# Fitting a nanobody to a Herpetosiphon nuclease-family protein

The surface covered by this nanobody is a patch of strands and neighbouring loops on a PD-(D/E)XK nuclease superfamily protein from Herpetosiphon. Every structure and binding effect here comes from computation rather than experiment.

Target sequence: MSRNTTSGQILESLVEPVLTKNGYVFSAQPIVGQSISGGKHKLDVLITSIATPTMFIPLSLKWQEVSGSAQEKVPFEVIKLIHLVRNNPQLYPYALIVLGGEGWSSIKEFYLKNSLSTYIVDSHLVKIISLDAFITLANRKQI

Starting nanobody: QVQLQESGGGLVQPGGSLRLSCAASGTIISKHIMGWYRQAPGKERELVASILENGKTQYAESVEGRFTISRDNVKNTLYLQMNSLKPEDTAMYYCRDVLGTSWGQGTQVTVSS

Folding the sequences together gives this model.
Amino acid sequence: MSRNTTSGQILESLVEPVLTKNGYVFSAQPIVGQSISGGKHKLDVLITSIATPTMFIPLSLKWQEVSGSAQEKVPFEVIKLIHLVRNNPQLYPYALIVLGGEGWSSIKEFYLKNSLSTYIVDSHLVKIISLDAFITLANRKQI
Amino acid sequence: QVQLQESGGGLVQPGGSLRLSCAASGTIISKHIMGWYRQAPGKERELVASILENGKTQYAESVEGRFTISRDNVKNTLYLQMNSLKPEDTAMYYCRDVLGTSWGQGTQVTVSS
């Protein structure tokens, strides 16, 4: 019984083609260092910045077609990305989390409205956006 | 254990050229984002050129059109061709896996009249 589209399939079938169409160069699933938990930190995508070609934008996709645990993992992903960006500010101006799929509760809107900024220091370093907003930014070359 | 050894630096006049080399062992450079960094005295290290796994390249604005990053996957060696050198290019140059954690000794480039 398959009720979910894996995030890997969405990365390959939508996210990466949108980036390529718009002239972005990227690295898929790179290991970017050690996570705060001690293991290897693997990103979904690392995007070269068009505006600043020697800088890179980390991207994490959280995809949920039906109700599941992905929505609870977003705050920890924010903390992991803050750690990455703060330790390498010359390399990463900010990071992205892209939320997609139909399975989110009202918490999706809580995240998209930048509500974590009232609870997490430096959360501004991580931008949480919808898939539609990501596509719009990419089409306008504004990532 | 990953080892990256830079060479090819030296003293050169303004407008001159140099080619830096970076011999790698313990890693396959075509499977990583590789870069050349430089550090002038009193300044932070800065990435000046990178080459991604798929061969696409990126350059800092200050070196665009003058520097060329390349690699030889058979020799597992990274290169930086530096043309039209200026005094502000004077720095210690390092090759590195952009996402890595350690620095080597580097190779000194000095551009002086």

Numbering runs sequentially along each chain, without an antibody scheme. Swaps are always in the binder, and each design is built on and compared with the best so far, called the template.

Initially, the binder's CDR1 and CDR2 loops meet the target's strands around S27, while CDR3 lies against target P30, V32, L46 and L91. Framework L47 rests on target T54.

## Design 1

Could you say whether L52->I/Y59->L/V98->L is favourable?

Prediction: No, highly unfavourable. In the template, L52 of CDR2 packs against target V25, F26 and T48, Y59 grazes target P53 and T54, and V98 meets target L91. The variant has no reliable pose. All the replacements are hydrophobic, so shape may matter, but no single swap can be blamed.

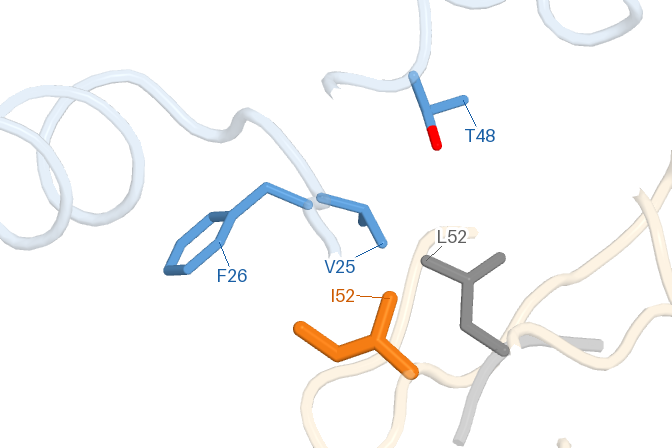
L52->I beside target V25, F26 and T48, with the old side chain gray, the new one orange and target residues blue. Dashes in these pictures mark polar contacts in a single prediction; only those that persist from model to model count as bonds in the text.

## Design 2

Should L99->D be considered a downgrade?

Prediction: Yes, a large one. L99 in CDR3 lies against target P30, V32 and L46, and with aspartate no convincing complex emerges. Burying a charge among these nonpolar side chains is probably costly.

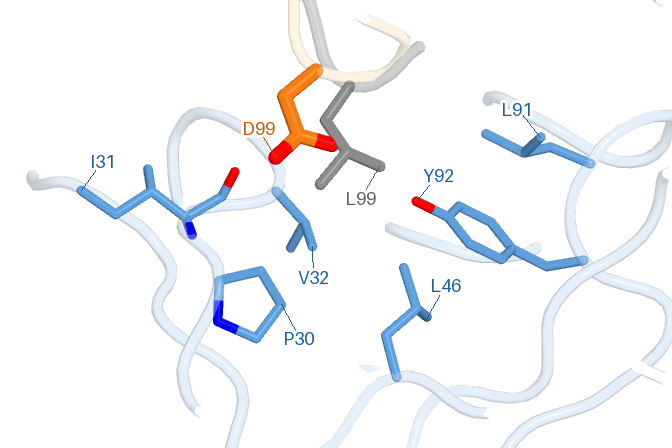
L99->D, laid onto the template's pose, near target P30, V32 and L46.

## Design 3

Does I33->L gain binding?

Prediction: No, it loses a great deal. I33 in CDR1 packs against target S27 and F56, whereas the leucine variant cannot be placed with confidence. Isoleucine branches closer to the backbone, a shape that may suit this spot or support the loop.

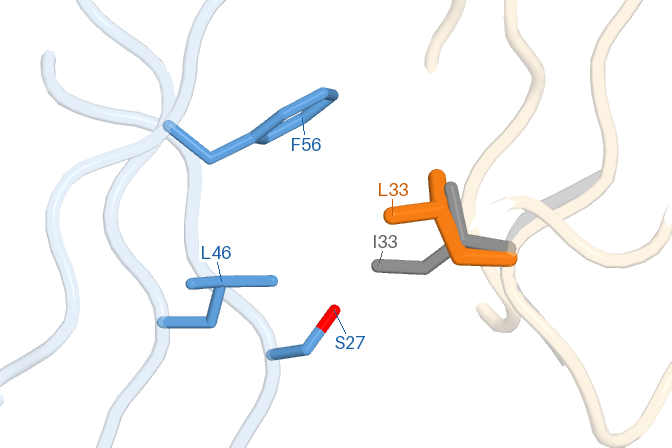
I33->L near target S27, L46 and F56.

## Design 4

What does I33->W/Y59->R/V98->N do to binding?

Prediction: Binding becomes much weaker. The pose is uncertain. Tryptophan adds bulk where I33 meets target S27 and F56, arginine adds charge at the rim, and asparagine makes the neighbour of target L91 polar. Any of these could contribute.

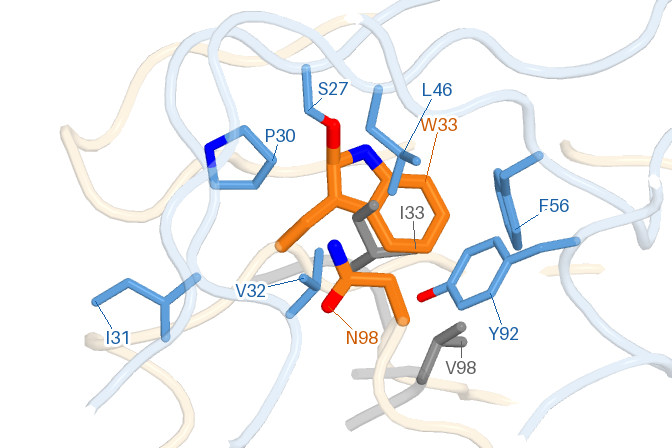
V98->N and I33->W near target S27, L46 and F56.

## Design 5

Is Y59->I a favourable change?

Prediction: It is about neutral, and the template stays. Y59 only brushes target P53 and T54, and isoleucine still brushes P53. The aromatic ring seems to contribute little at this edge.

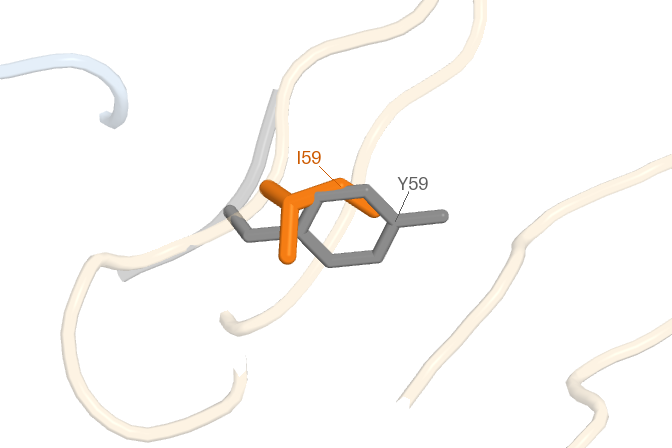
Y59->I, with no target residue close enough to draw.

## Design 6

Is L99->M a step down from the template?

Prediction: Yes, a clear downgrade. Leucine's packing against target P30, V32 and L46 gives way to an uncertain pose. Methionine is hydrophobic too but more flexible, and may anchor this particular template less well.

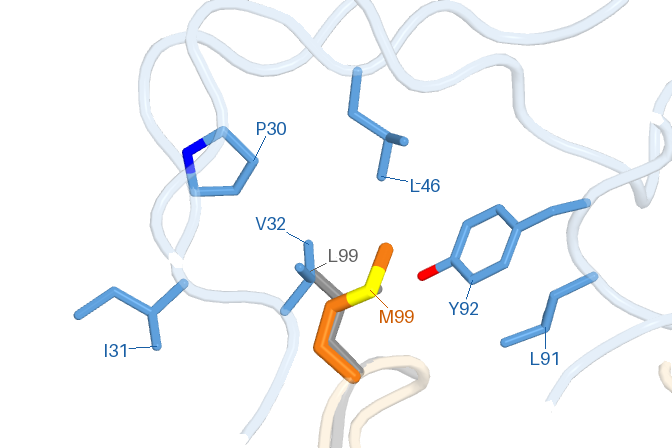
L99->M near target P30, V32 and L46.

## Design 7

Should S50->V/Q58->S/L99->F count as a gain-of-binding variant?

Prediction: Yes, it gains binding and becomes the template. In CDR2, S50 hardly reaches target F56, but valine packs against it. Q58 lies on target T48 and P53, while the shorter serine keeps P53 and hydrogen-bonds to its backbone. F99 retains target V32 and L46 and trades P30 for L91.

Elsewhere, binder N54 gains a hydrogen bond to the backbone of target F26, and binder I33 stops packing on target F56. The swaps arrive together, so the credit cannot be divided.

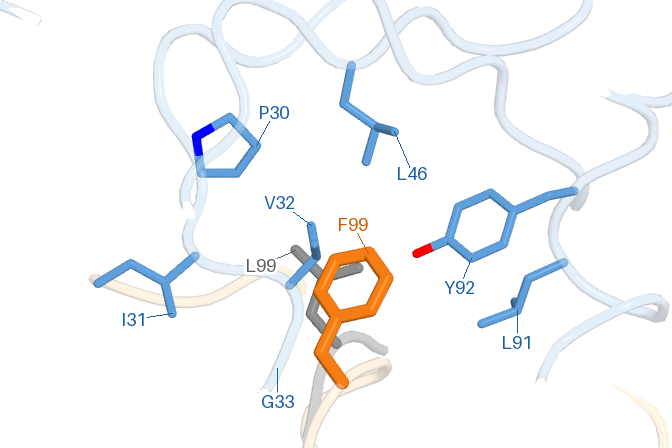
L99->F among target P30, V32, L46 and L91.

## Design 8

What consequence does I33->L/Y59->W/F99->V have?

Prediction: Binding becomes far weaker. L33 packs on target L46, which I33 now only skims, and W59 remains as peripheral as tyrosine. V99 touches target V32 and G33 but loses phenylalanine's reach to L46 and L91.

Binder L52 also shifts from target V25 to S27, and binder S58 stops packing on target P53. The smaller residue at 99 is a plausible cause, but I33->L is already harmful alone in design 3.

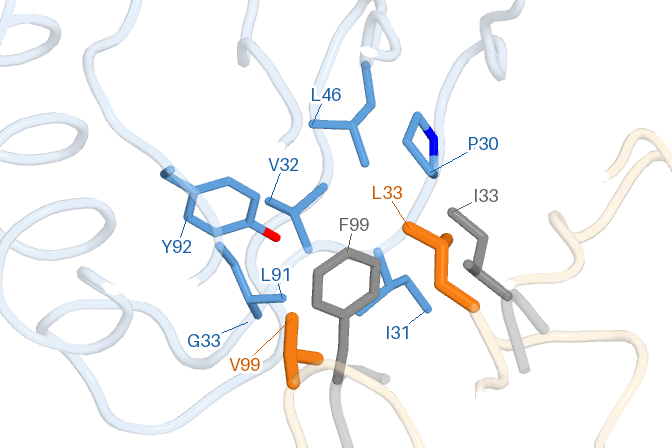
F99->V and I33->L near target V32, G33, L46 and L91.

## Design 9

Would you call E53->S favourable?

Prediction: No, strongly unfavourable. E53 in CDR2 hydrogen-bonds to target S27, and the serine variant finds no dependable pose. Serine can form hydrogen bonds too, but may lack the reach or the carboxylate needed here.

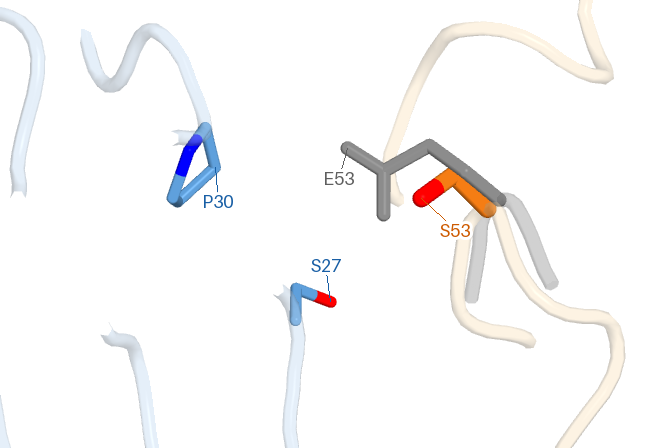
E53->S near target S27 and P30.

## Design 10

Is T101->S a downgrade?

Prediction: No, essentially a lateral move, and it is not kept. Neither residue at this CDR3 position touches the target steadily. A hydrogen bond appears between binder E44 and target Q90, without evident benefit.

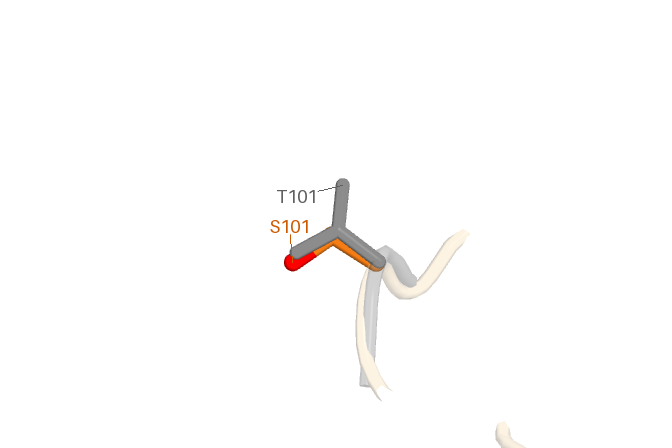
T101->S, with no target residue near enough to show.

## Design 11

Does F99->M add binding?

Prediction: No, binding is about the same, and F99 stays. Of phenylalanine's partners, target V32, L46 and L91, methionine keeps only V32. The contacts do not explain this tolerance. Set beside design 6, it suggests that methionine's fit depends on the rest of the binder.

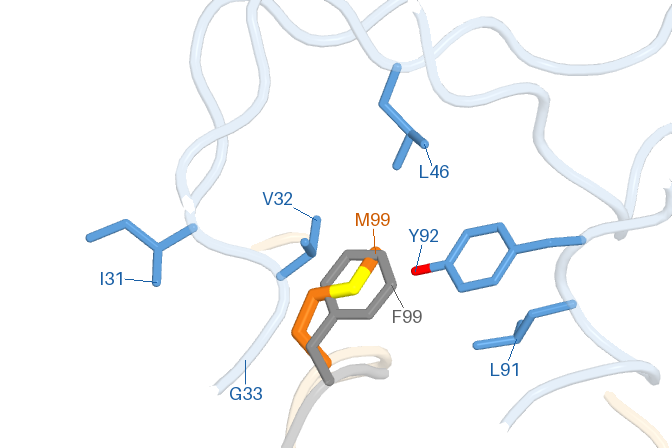
F99->M near target V32, L46 and L91.

## Design 12

How does F99->I affect binding?

Prediction: Binding weakens sharply. Phenylalanine spans target V32, L46 and L91, while isoleucine yields no trustworthy pose. Since methionine is tolerated in this template, the trouble may be branching next to the backbone, a feature shared by valine in design 8.

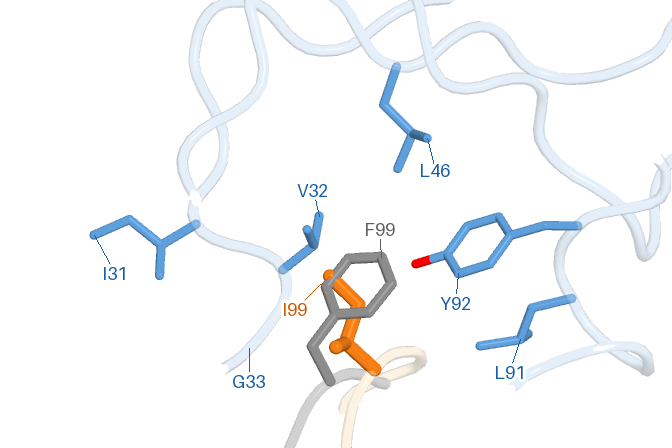
F99->I near target V32, L46 and L91.

## Design 13

Is N54->K/Y59->G/F99->Y a change for the better?

Prediction: No, it is very unfavourable. The complex cannot be modelled confidently. Lysine replaces the amide that bonds to the backbone of target F26, glycine may loosen CDR2, and tyrosine brings a hydroxyl toward the nonpolar patch around target V32 and L91. Their effects cannot be separated.

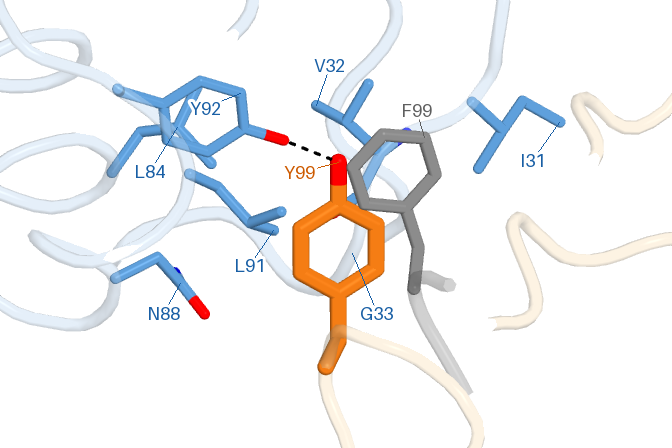
F99->Y near target V32, L84, N88 and L91.

## Design 14

Should V98->I be considered a downgrade?

Prediction: No, a large upgrade, and the new template. V98 packs on target L91, whereas isoleucine packs on target F56. Binder F99 also picks up target I31, and the bond from binder E44 to target Q90 appears. The extra carbon probably fills space beside the F56 ring and helps seat CDR3.

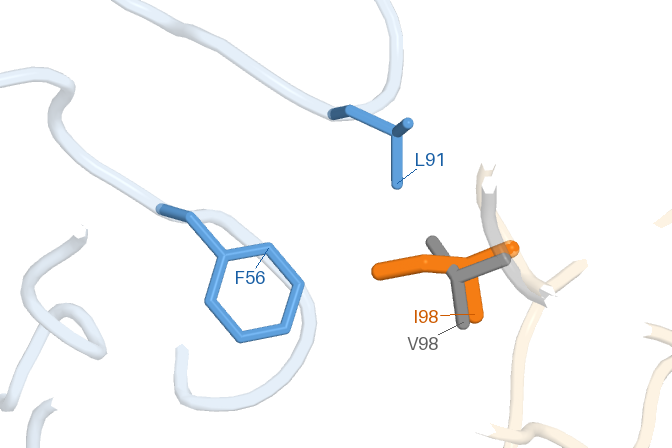
V98->I near target F56 and L91.

## Design 15

Is S58->G a gain-of-binding variant?

Prediction: No, it loses heavily. Serine packs on target P53 and bonds to its backbone, but glycine merely grazes P53 and T54. Binder L52 loses target F26, and binder F99 loses target I31. New packing by binder V50, L52 and I98 does not compensate, suggesting that serine helps hold the interface in register.

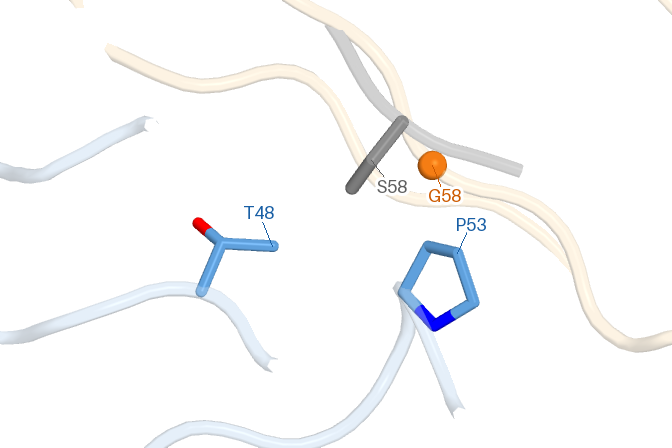
S58->G near target T48 and P53.

## Design 16

What follows for binding from E53->D?

Prediction: Binding becomes stronger, and this design becomes the template. Both acids hydrogen-bond to target S27, so the contacts alone do not explain the gain. Aspartate keeps the carboxylate missing in design 9, and its shorter chain may give up less freedom on binding.

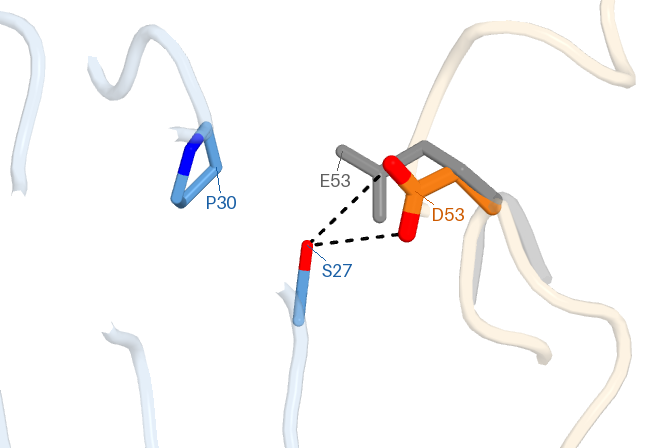
E53->D near target S27 and P30.

## Design 17

Could L52->H/S58->R/I98->D be a favourable change?

Prediction: No, it is severely unfavourable. No credible pose remains. Histidine puts polarity against target V25 and F26, bulky arginine replaces the serine bonded to target P53, and aspartate brings charge toward target F56. Each is a plausible mismatch, though none is tested alone.

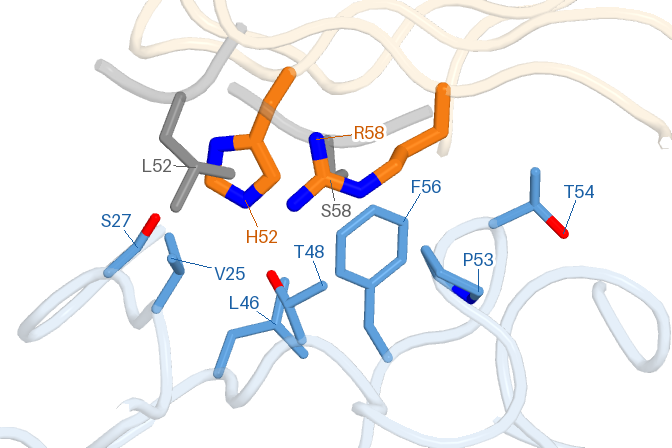
L52->H and S58->R near target V25, T48, P53 and F56.

## What this target wants

The best design is design 16, which carries S50->V/E53->D/Q58->S/V98->I/L99->F. It has a confidently modelled interface and is predicted to bind far better than the start.

Final nanobody: QVQLQESGGGLVQPGGSLRLSCAASGTIISKHIMGWYRQAPGKERELVAVILDNGKTSYAESVEGRFTISRDNVKNTLYLQMNSLKPEDTAMYYCRDIFGTSWGQGTQVTVSS

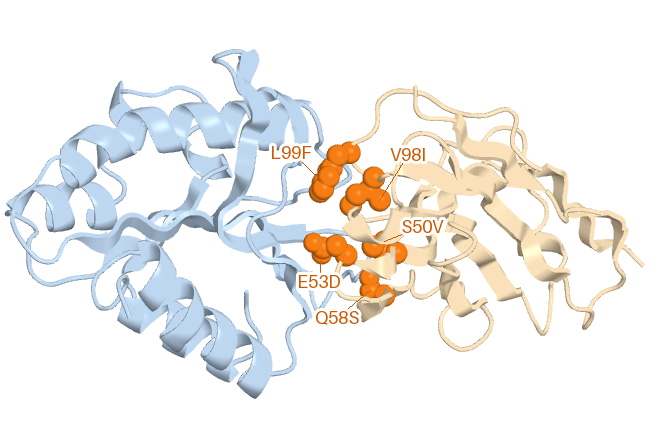
The whole final complex, with the target pale blue, the binder pale orange and side chains that differ from the start as orange spheres.

The predictions favor closely fitted hydrophobic side chains. Binder V50 and I98 cover target F56, with isoleucine clearly preferred over valine at 98. Binder L52 lies on target V25 and F26, flanked by binder K56 on V25, while framework L47 rests on target T54. Position 99 wants a sizeable nonpolar residue, such as phenylalanine against target I31, V32 and L46, with methionine tolerated in some settings.

The favored polar contacts come from short CDR2 side chains: D53 to target S27, N54 to the backbone of target F26, and S58 to the backbone of target P53. Binder positions 59 and 101 appear to offer little.

The predictions argue against aspartate or isoleucine at 99, serine at 53, glycine at 58 and leucine at 33. Polar residues at 52 and 98 also look risky, although that evidence comes only from combined swaps.